# Nanobody designs against a YmaF family protein

The target is a YmaF family protein from Eubacteriales.

Target sequence: MCSEETKGQGRFYPHVHEVLGSTQLTGSCCEAPHNHRFATVTGDAIKRGNNHVHKIEFGTDTFDDHEHSFCGETSPAVFISKTRHVHYIKGYTTTDDGHKHEFRVGTLIDNPIECR

Starting nanobody, numbered sequentially rather than by an antibody scheme: QVQLVESGGGLVQAGGSLRLSCAASGFTVSNYFMGWYRQAPGKEREFVAAIIPGTDDTYYADSVKGRFTISRDNAKNTVYLQMNSLKPEDTAVYYCAVIIYPSDDSYEYDFYWGQGTQVTVSS

A model of the two together, with the target as the first chain:
């Protein structure tokens, strides 16, 4: 579950990132290993000092009658060039069917489409 | 006024090591995102490593992970890139950069580069 971070100022710059990924393989002790896929869009930028983060929330696909979710924040922005940056997220999904999955994912860049 | 001066580049044999330095003035390095980037002839400038203010978390391009280490010396206002196990594909001009966040309601960044320092790795 994600909390809202608005505190009486406007957002520093409105943008979001698409996130596509898969969890790592795991499973319960009596089942073959498996993973789950997820796709989501972050919330707007949240200032953190001289950088920013985004809230991220997703539910995975359903596999073998179960699914997982995650709610948290990205890393601060990692600037890959003058005009583009990404964020990283790693963590564990919620537990369902007796197990959880580790994941590590990077976002797509902050502005993949230019309107001119 | 923001200024970045890279040094420590040179010619080194494959498998060798170099340490690059980025001396900063006009701002305090511990307060801002600092990064190293590189550009080989005929290629776009690419991300190498970054250090985040506060937590000092570090991030690396996959091609250098485990071989390069970014660090910061706050007393000298300097950022370093320790490069170990160098390969010919690491040959490039290396640039230090700082990101200065614009005022509220801006999503654009002020990005400042140094002059760059040449690293050449021979086989």
């Amino acid at each position: 579950m994600c909390s809202e971070e608005t505190k009486g100022q406007g957002r520093f710059y409105p943008h979001v990132h698409e996130v596509l990924g898969s969890t790592q393989l795991t499973g319960s002790c009596c089942e073959a290993p498996h993973n789950h896929r997820f796709a989501t869009v972050t919330g707007d930028a949240i200032k953190r000092g001289n950088n920013h983060v985004h809230k991220i929330e997703f539910g995975t696909d359903t596999f073998d009658d179960h699914e997982h979710s995650f709610c948290g924040e990205t890393s601060p922005a990692v600037f890959i060039s003058k005009t583009r940056h990404v964020h990283y997220i790693k963590g564990y999904t919620t537990t369902d069917d007796g197990h959880k999955h580790e994941f590590r994912v990077g976002t797509l860049i902050d502005n993949p489409i230019e309107c001119r | 006024q923001v200024q970045l001066v890279e040094s420590g580049g040179g010619l080194v044999q494959a498998g060798g090591s170099l340490r690059l330095s980025c001396a900063a003035s006009g701002f305090t390095v511990s307060n801002y995102f600092m990064g190293w980037y590189r550009q080989a002839p005929g290629k776009e400038r690419e991300f190498v490593a970054a250090i985040i203010p506060g937590t000092d978390d570090t991030y690396y391009a996959d091609s250098v992970k485990g071989r390069f280490t970014i660090s910061r010396d706050n007393a000298k206002n300097t950022v370093y890139l320790q490069m170990n196990s160098l390969k010919p594909e690491d040959t490039a001009v290396y640039y230090c950069a700082v990101i200065i966040y614009p005022s509220d309601d801006s999503y654009e960044y002020d990005f400042y580069w140094g002059q760059g320092t040449q690293v050449t790795v021979s086989s």

All structures and outcomes here are computed predictions, not measurements.

## CDR3 and its neighbouring loops

Design 1. Ile99→Gly + Tyr101→Glu seems to leave predicted affinity about intact. In CDR3, Gly99 gives up most of isoleucine's packing against target Phe79. Glu101 keeps tyrosine's contacts with target Asn50 and Asn51, reaches Phe12 and hydrogen-bonds to His52, while binder Phe111 settles against target Phe79. Gains and losses may cancel, and the starting nanobody remains the working design.

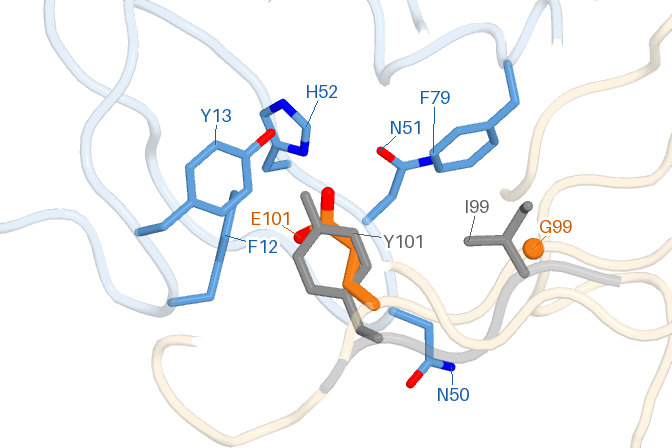
Ile99→Gly + Tyr101→Glu near target Asn50, His52 and Phe79, with old side chains gray, new ones orange and target residues blue. Throughout, dashed lines are the polar contacts of just the one model drawn; the description keeps to bonds found in a majority of the models.

Design 2. Swap in Tyr101→Arg + Tyr109→Leu and the nanobody ends up a far weaker predicted binder. The model cannot place it reliably, so its new contacts are unknown. Previously Tyr101 lay against target Asn50 and Asn51, and Tyr109 against target Phe79. Losing both rings, or adding a positive charge near target Lys47, may be responsible.

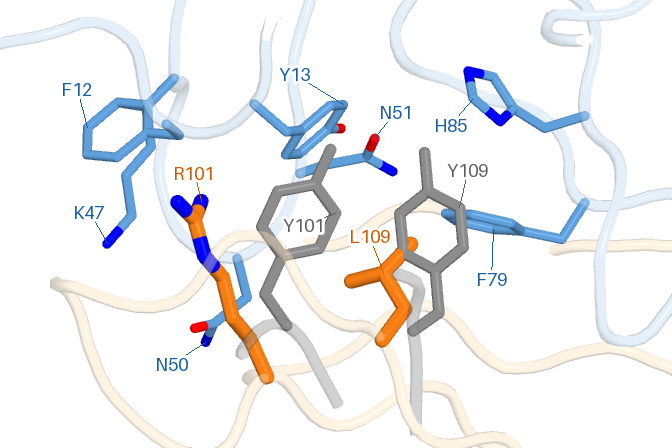
Tyr101→Arg + Tyr109→Leu overlaid on the earlier pose, near target Lys47, Asn50, Asn51 and Phe79.

Design 3. Grafting Tyr32→Phe + Ile52→Ala + Asp105→Arg onto the working design loosens its modelled grip on the target. No dependable pose emerges. Binder Tyr32 in CDR1 had touched target Asn50, Ile52 in CDR2 had covered target Pro76, and Asp105 in CDR3 had no consistent partner. Alanine may be too short to reach the proline, though the mutations cannot be separated.

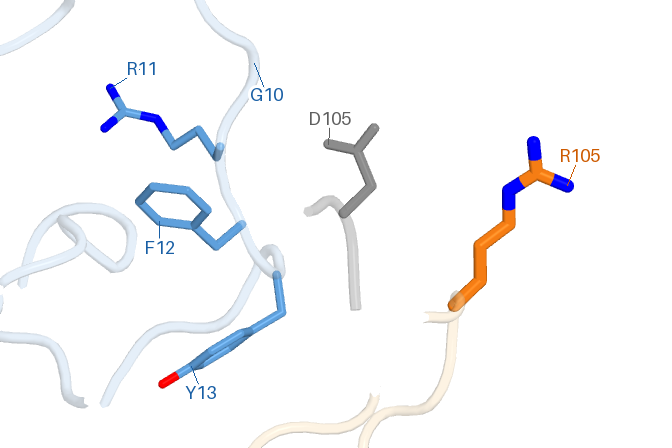
Asp105→Arg overlaid on the earlier pose, beside target Gly10 through Tyr13.

Design 4. Predicted affinity for Ile99→Leu + Tyr109→Phe: no real departure from the working design. Both replacements preserve nonpolar contact with target Phe79, which binder Phe111 now joins. Phe109 also meets target Gly10 and Arg11, pairing backbone to backbone with Gly10. The added contacts bring no evident benefit, and neither mutation is kept.

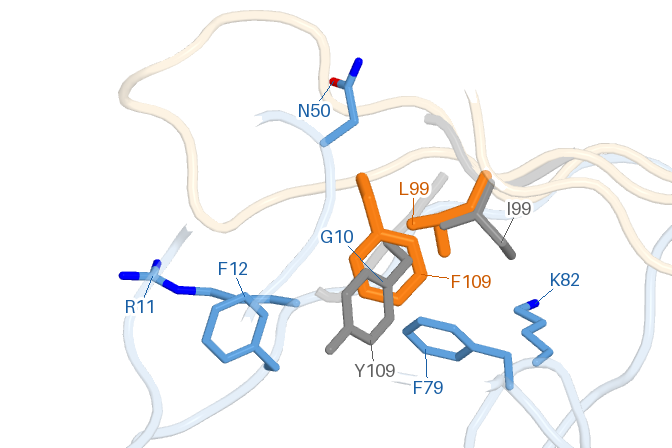
Ile99→Leu + Tyr109→Phe near target Gly10, Arg11 and Phe79, with the old binder overlaid on the new pose.

Design 5. Here Asp105→Tyr + Phe111→Leu lowers predicted binding, and the nanobody's placement becomes uncertain. Binder Asp105 had no stable contact to lose, whereas Phe111 rested on target Lys82. A flat ring may suit the lysine's hydrocarbon stem better than leucine does, but the new tyrosine could also disturb CDR3.

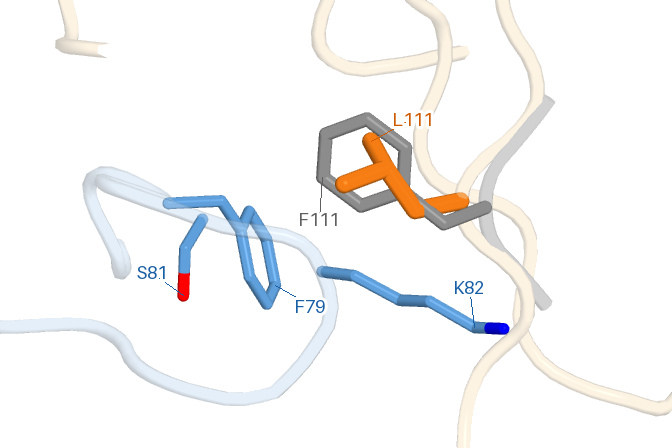
Phe111→Leu overlaid on the earlier pose, near target Phe79, Ser81 and Lys82.

## Binder position 33 and the target strand around Phe79

Design 6. Owing to Phe33→Glu + Ile52→Val, the complex is predicted to strengthen. In CDR1, Phe33 had packed against target Val78 and Phe79. Glu33 instead hydrogen-bonds to target Asn51 and the Phe79 backbone, suggesting that this partly greasy site also welcomes a polar partner. The smaller Val52 still reaches target Pro76, and binder Phe111 gains contact with target Phe79. Both mutations enter the working design.

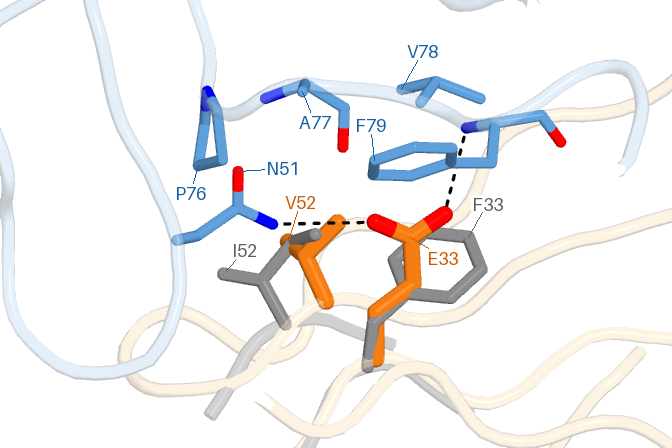
Phe33→Glu + Ile52→Val with target Asn51, Pro76, Val78 and Phe79.

Design 7. Glu33→Tyr + Ile99→Ala seems to enhance predicted affinity. Tyr33 combines features of its predecessors, packing against target Val78 and Phe79 while hydrogen-bonding to the Phe79 backbone. Ala99 still touches that phenylalanine and may leave room for the incoming ring. Elsewhere, binder Tyr107 gains target Tyr13, while binder Tyr37 and Phe111 lose their contacts with target Ile80 and Ser81, respectively. The pair is carried forward.

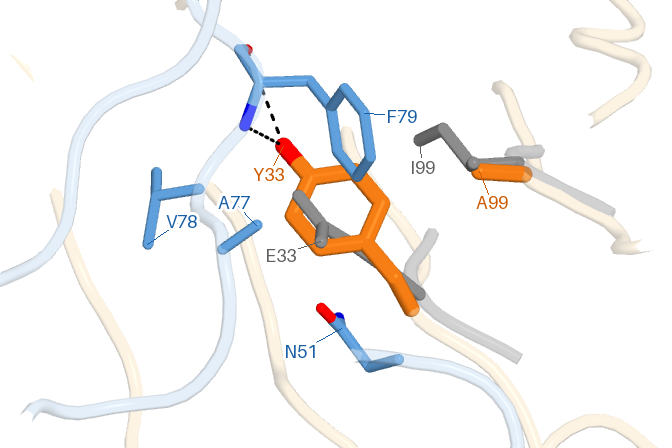
Glu33→Tyr + Ile99→Ala with target Asn51, Val78 and Phe79.

Design 8. Swap in Tyr33→Thr + Tyr101→Pro and the nanobody is expected to bind more weakly. Thr33 hydrogen-bonds to target Asn51 but abandons Val78 and Phe79. Binder Tyr101 had spanned target Phe12, Lys47, Asn50 and Asn51 and bonded to His52, whereas proline retains only Asn50. The pose shifts, bringing binder Tyr107 against target Ala45 and His52, apparently without making up the loss.

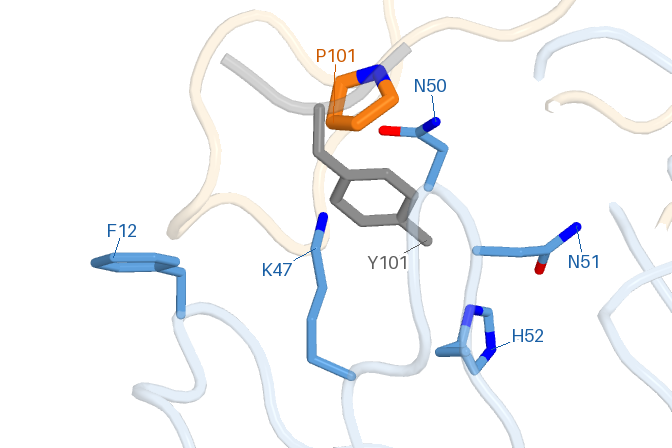
Tyr101→Pro among target Phe12, Lys47, Asn50, Asn51 and His52.

Design 9. Grafting Tyr33→Phe + Phe111→Trp onto the working design leaves its computed grip essentially unchanged. Phe33 keeps the ring packing but lacks the hydroxyl to bond with the target backbone. The larger Trp111 adds target Ser81 to Phe79 and Lys82. Binder Tyr109 takes over hydrogen bonding to target His52 from binder Tyr101 and releases the target Lys82 backbone. These aromatic exchanges appear tolerated but are not kept.

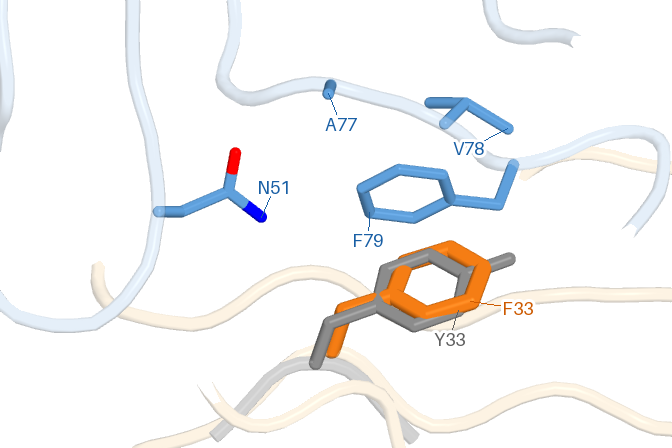
Tyr33→Phe beside target Asn51, Ala77, Val78 and Phe79.

Design 10. Predicted affinity for Tyr33→Phe + Pro53→Gly + Thr55→Ser: about level with the working design, which stays as it is. Phe33 again covers target Val78 and Phe79 without the hydrogen bond. In CDR2, Gly53 loses only a glancing contact with target Asn51, and position 55 remains disengaged. Together with design 9, this suggests that the ring at 33 matters more than its hydroxyl.

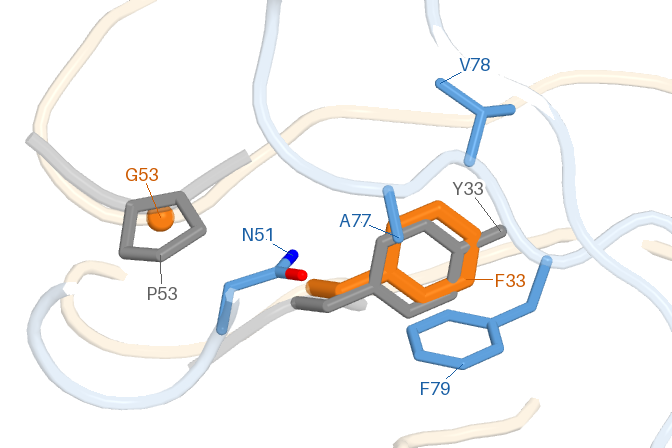
Tyr33→Phe + Pro53→Gly near target Asn51, Val78 and Phe79.

Design 11. Here Tyr33→Glu + Val52→Leu sharply lowers predicted binding, leaving no trustworthy pose. The replaced residues had covered target Val78, Phe79 and Pro76. Glutamate was acceptable in design 6, alongside binder Val52 and Ile99, so context probably matters. Leucine may fit poorly against the proline, or Glu33 with the small Ala99 may leave target Phe79 too exposed.

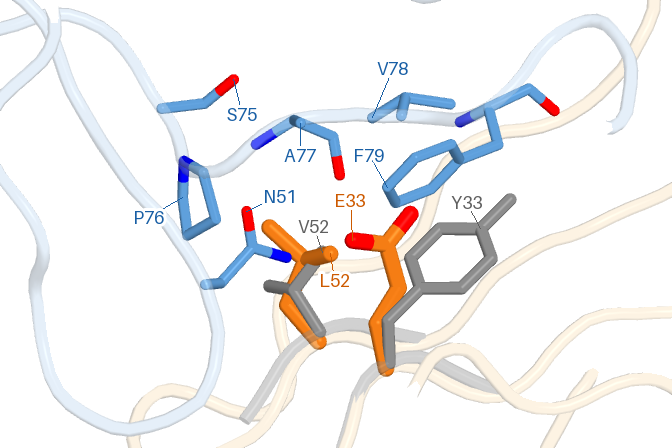
Tyr33→Glu + Val52→Leu overlaid on the earlier pose, near target Pro76, Val78 and Phe79.

Design 12. Owing to Tyr33→Val + Tyr107→Phe + Tyr109→Phe, the modelled complex weakens. Val33 touches target Pro76 instead of Val78 and Phe79. Phe107 holds target Phe12 but trades Tyr13 and Pro14 for Lys47, and Phe109 loses target Phe12 and the bond to the Lys82 backbone. Binder Tyr59 also leaves target Val78. Poorer coverage of the strand may outweigh a new salt bridge between binder Asp57 and target Lys90.

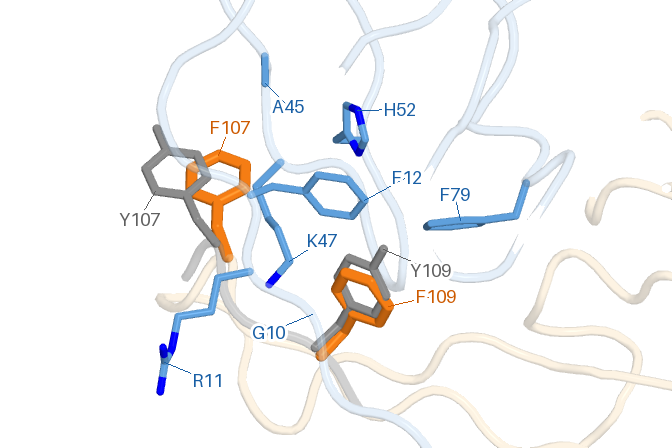
Tyr107→Phe + Tyr109→Phe with target Gly10, Phe12, Lys47 and Phe79.

## The target's Lys47 to His52 segment and the surrounding aromatics

Design 13. Ser30→Arg + Tyr32→Lys + Tyr101→Gly seems to enhance computed affinity. In CDR1, position 30 has no lasting contact before or after, and Lys32 only grazes target Asn50, where tyrosine had packed. Gly101 surrenders broad packing and the bond to target His52. However, binder Pro53 now rests on target Asn50 and Asn51, and binder Pro102 on target Lys47. Removing bulk may let the loops settle closer, although no mutation is tested alone. All three join the working design.

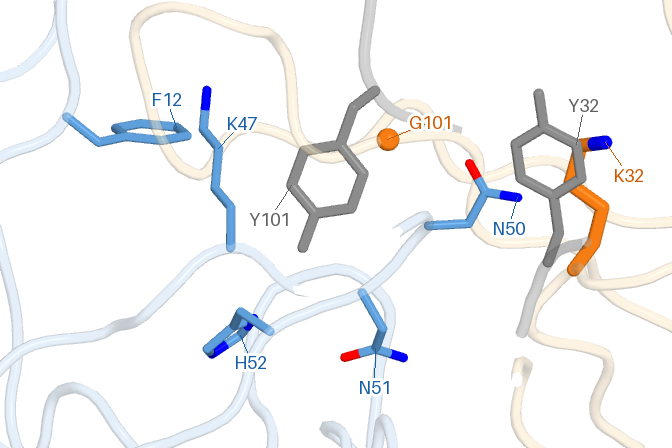
Tyr32→Lys + Tyr101→Gly near target Lys47, Asn50, Asn51 and His52.

Design 14. Swap in Tyr59→Phe + Glu108→Gln + Phe111→Val and the nanobody ends up a much weaker binder in the prediction, with no reliable placement. Binder Tyr59 had contacted target Val78 and Tyr88, Glu108 target Phe12, and Phe111 target Phe79 and Lys82. Valine is the largest change in shape, but the lost hydroxyl or charge could also matter.

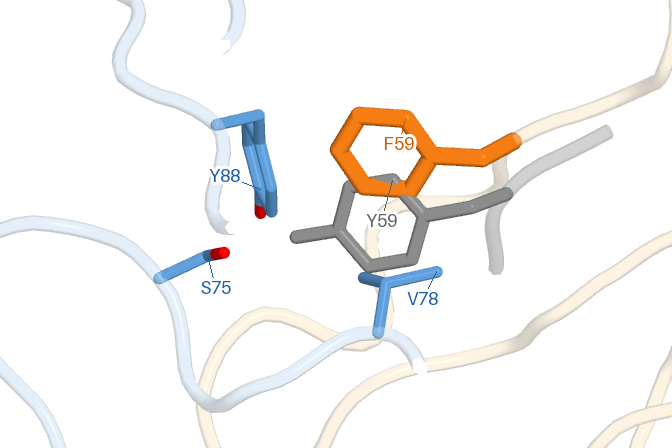
Tyr59→Phe beside target Ser75, Val78 and Tyr88.

Design 15. Grafting Pro102→Tyr + Ser106→Leu onto the working design loosens its predicted grip. Pro102 had nestled against target Lys47, Asn50 and Asn51, while Tyr102 offers only a backbone hydrogen bond to that lysine. Leu106 replaces serine's backbone bond to the same residue with packing. Binder Asp104 and Asn31 lose their backbone bonds to target Lys47 and Asn50, respectively. Despite new packing elsewhere, the bulkier residues probably distort the CDR3 turn.

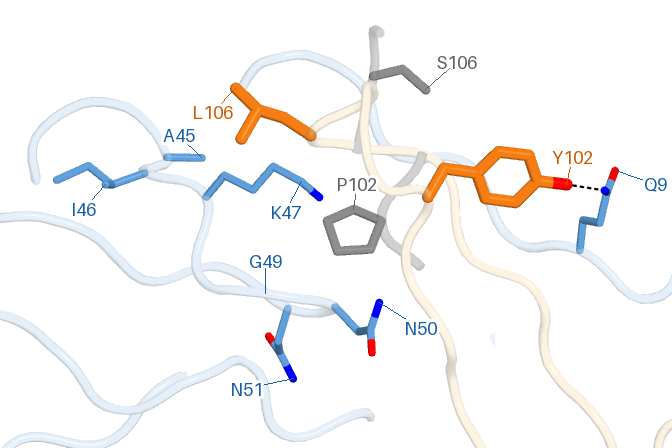
Pro102→Tyr + Ser106→Leu around target Lys47, Asn50 and Asn51.

Design 16. Predicted affinity for Tyr33→Lys + Val52→Leu + Tyr109→Gly: a steep decline from the working design. The model finds no convincing arrangement. Both tyrosines had bordered target Phe79, and Tyr109 also touched target Asn51 and hydrogen-bonded to His52. Lysine and glycine are unlikely to replace those rings, and Leu52, at the contact with target Pro76, is again a possible contributor.

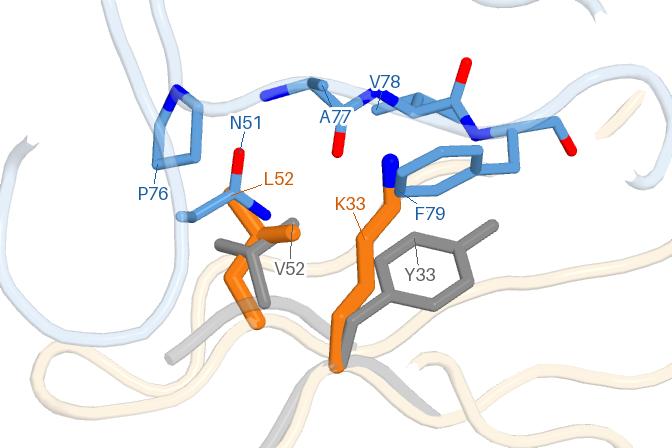
Tyr33→Lys + Val52→Leu overlaid on the earlier pose, near target Pro76, Val78 and Phe79.

Design 17. Here Ser103→Phe + Phe111→Glu greatly lowers expected binding, and the pose is unresolved. Ser103 had bonded through its backbone to target Lys47, in a turn that phenylalanine may crowd. Glu111 could in principle pair with target Lys82, but it removes the ring that lay against that residue and target Phe79.

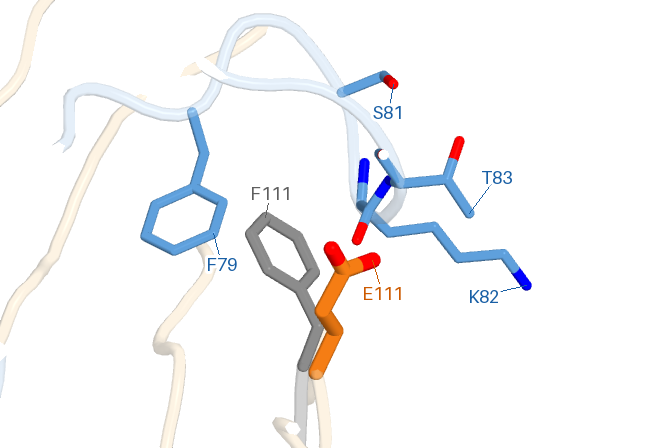
Phe111→Glu overlaid on the earlier pose, near target Phe79, Ser81 and Lys82.

Design 18. Owing to Gly101→Gln + Ser106→Tyr, the complex is predicted to become far weaker. Gln101 only skims the target around Asn50, much as glycine did. Tyr106 loses the backbone bond to target Lys47 and merely brushes Gly8 and Gln9. Binder Pro102 also comes away from target Lys47, Asn50 and Asn51, suggesting that the added bulk unseats the loop.

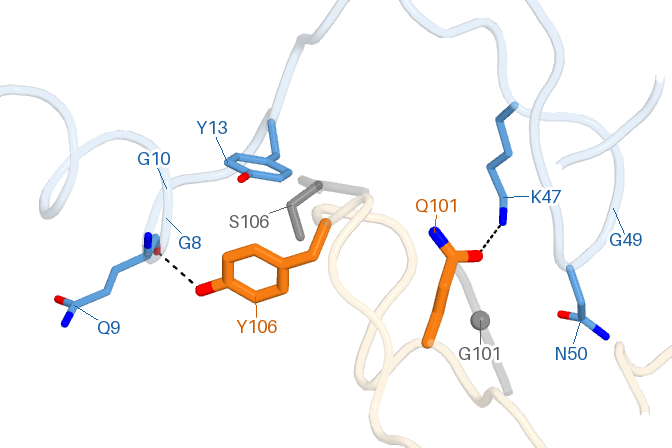
Gly101→Gln + Ser106→Tyr with target Gly8, Gln9, Lys47 and Asn50.

Design 19. Gly101→Arg + Tyr107→Glu + Phe111→Tyr seems to diminish predicted affinity severely. Without a credible pose, only the old contacts offer clues. Arg101 puts bulk and positive charge near target Lys47. Glu107 removes a ring that lay against target Ala45, Lys47 and His52, and Tyr111 adds a hydroxyl near target Phe79 and Lys82. Any of these could contribute.

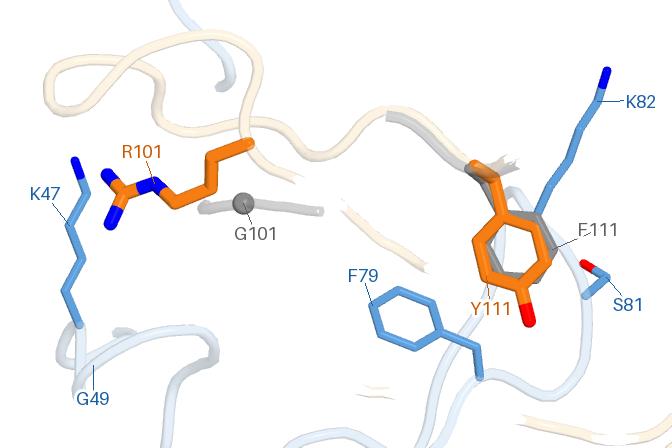
Gly101→Arg + Phe111→Tyr overlaid on the earlier pose, near target Lys47, Phe79 and Lys82.

## The whole interface

The best overall is design 13, which is predicted to bind far better than the starting nanobody, with moderate confidence in its modelled interface. Relative to the start, it carries Ser30→Arg + Tyr32→Lys + Phe33→Tyr + Ile52→Val + Ile99→Ala + Tyr101→Gly.

Final sequence: QVQLVESGGGLVQAGGSLRLSCAASGFTVRNKYMGWYRQAPGKEREFVAAIVPGTDDTYYADSVKGRFTISRDNAKNTVYLQMNSLKPEDTAVYYCAVAIGPSDDSYEYDFYWGQGTQVTVSS

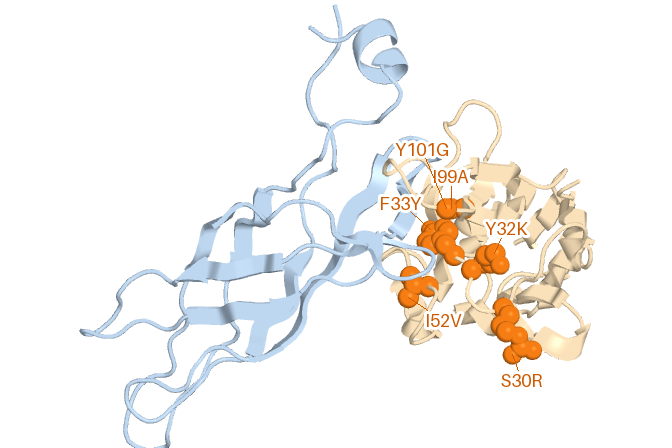
The final complex, with the target pale blue, the binder pale orange and side chains that differ from the start as orange spheres.

Because mutations always come in groups, preferences at single positions are inferences. The predictions favor aromatic cover for the target's Val78 to Ile80 strand, supplied by binder Tyr33, Tyr59, Tyr109 and Phe111 together with framework Tyr37 and Phe47. Alongside Ala99, position 33 does best with tyrosine or phenylalanine, and glutamate fares well only in the design with Val52 and Ile99. Position 109 appears to need a ring, with tyrosine also bonding to target His52. Phenylalanine or tryptophan suits 111, and valine or isoleucine at 52 suits target Pro76.

Around target Lys47 to His52, the predictions favor a compact CDR3 turn. Binder Gly101 leaves room, Pro102 packs closely, and the backbones of Ser103, Asp104 and Ser106 hydrogen-bond to target Lys47, with binder Tyr107 alongside. Binder Asn31 and Pro53 hold target Asn50 from the other loops.

The predictions disfavor designs that add bulk to this turn, strip the rings from binder positions 107 or 109, or put alanine or leucine at 52. The same goes for designs with threonine, valine or lysine at 33, or with leucine, valine, glutamate or even tyrosine at 111. They favor keeping target Phe79 enclosed and the loops closely seated, even when that means a smaller side chain with fewer contacts of its own.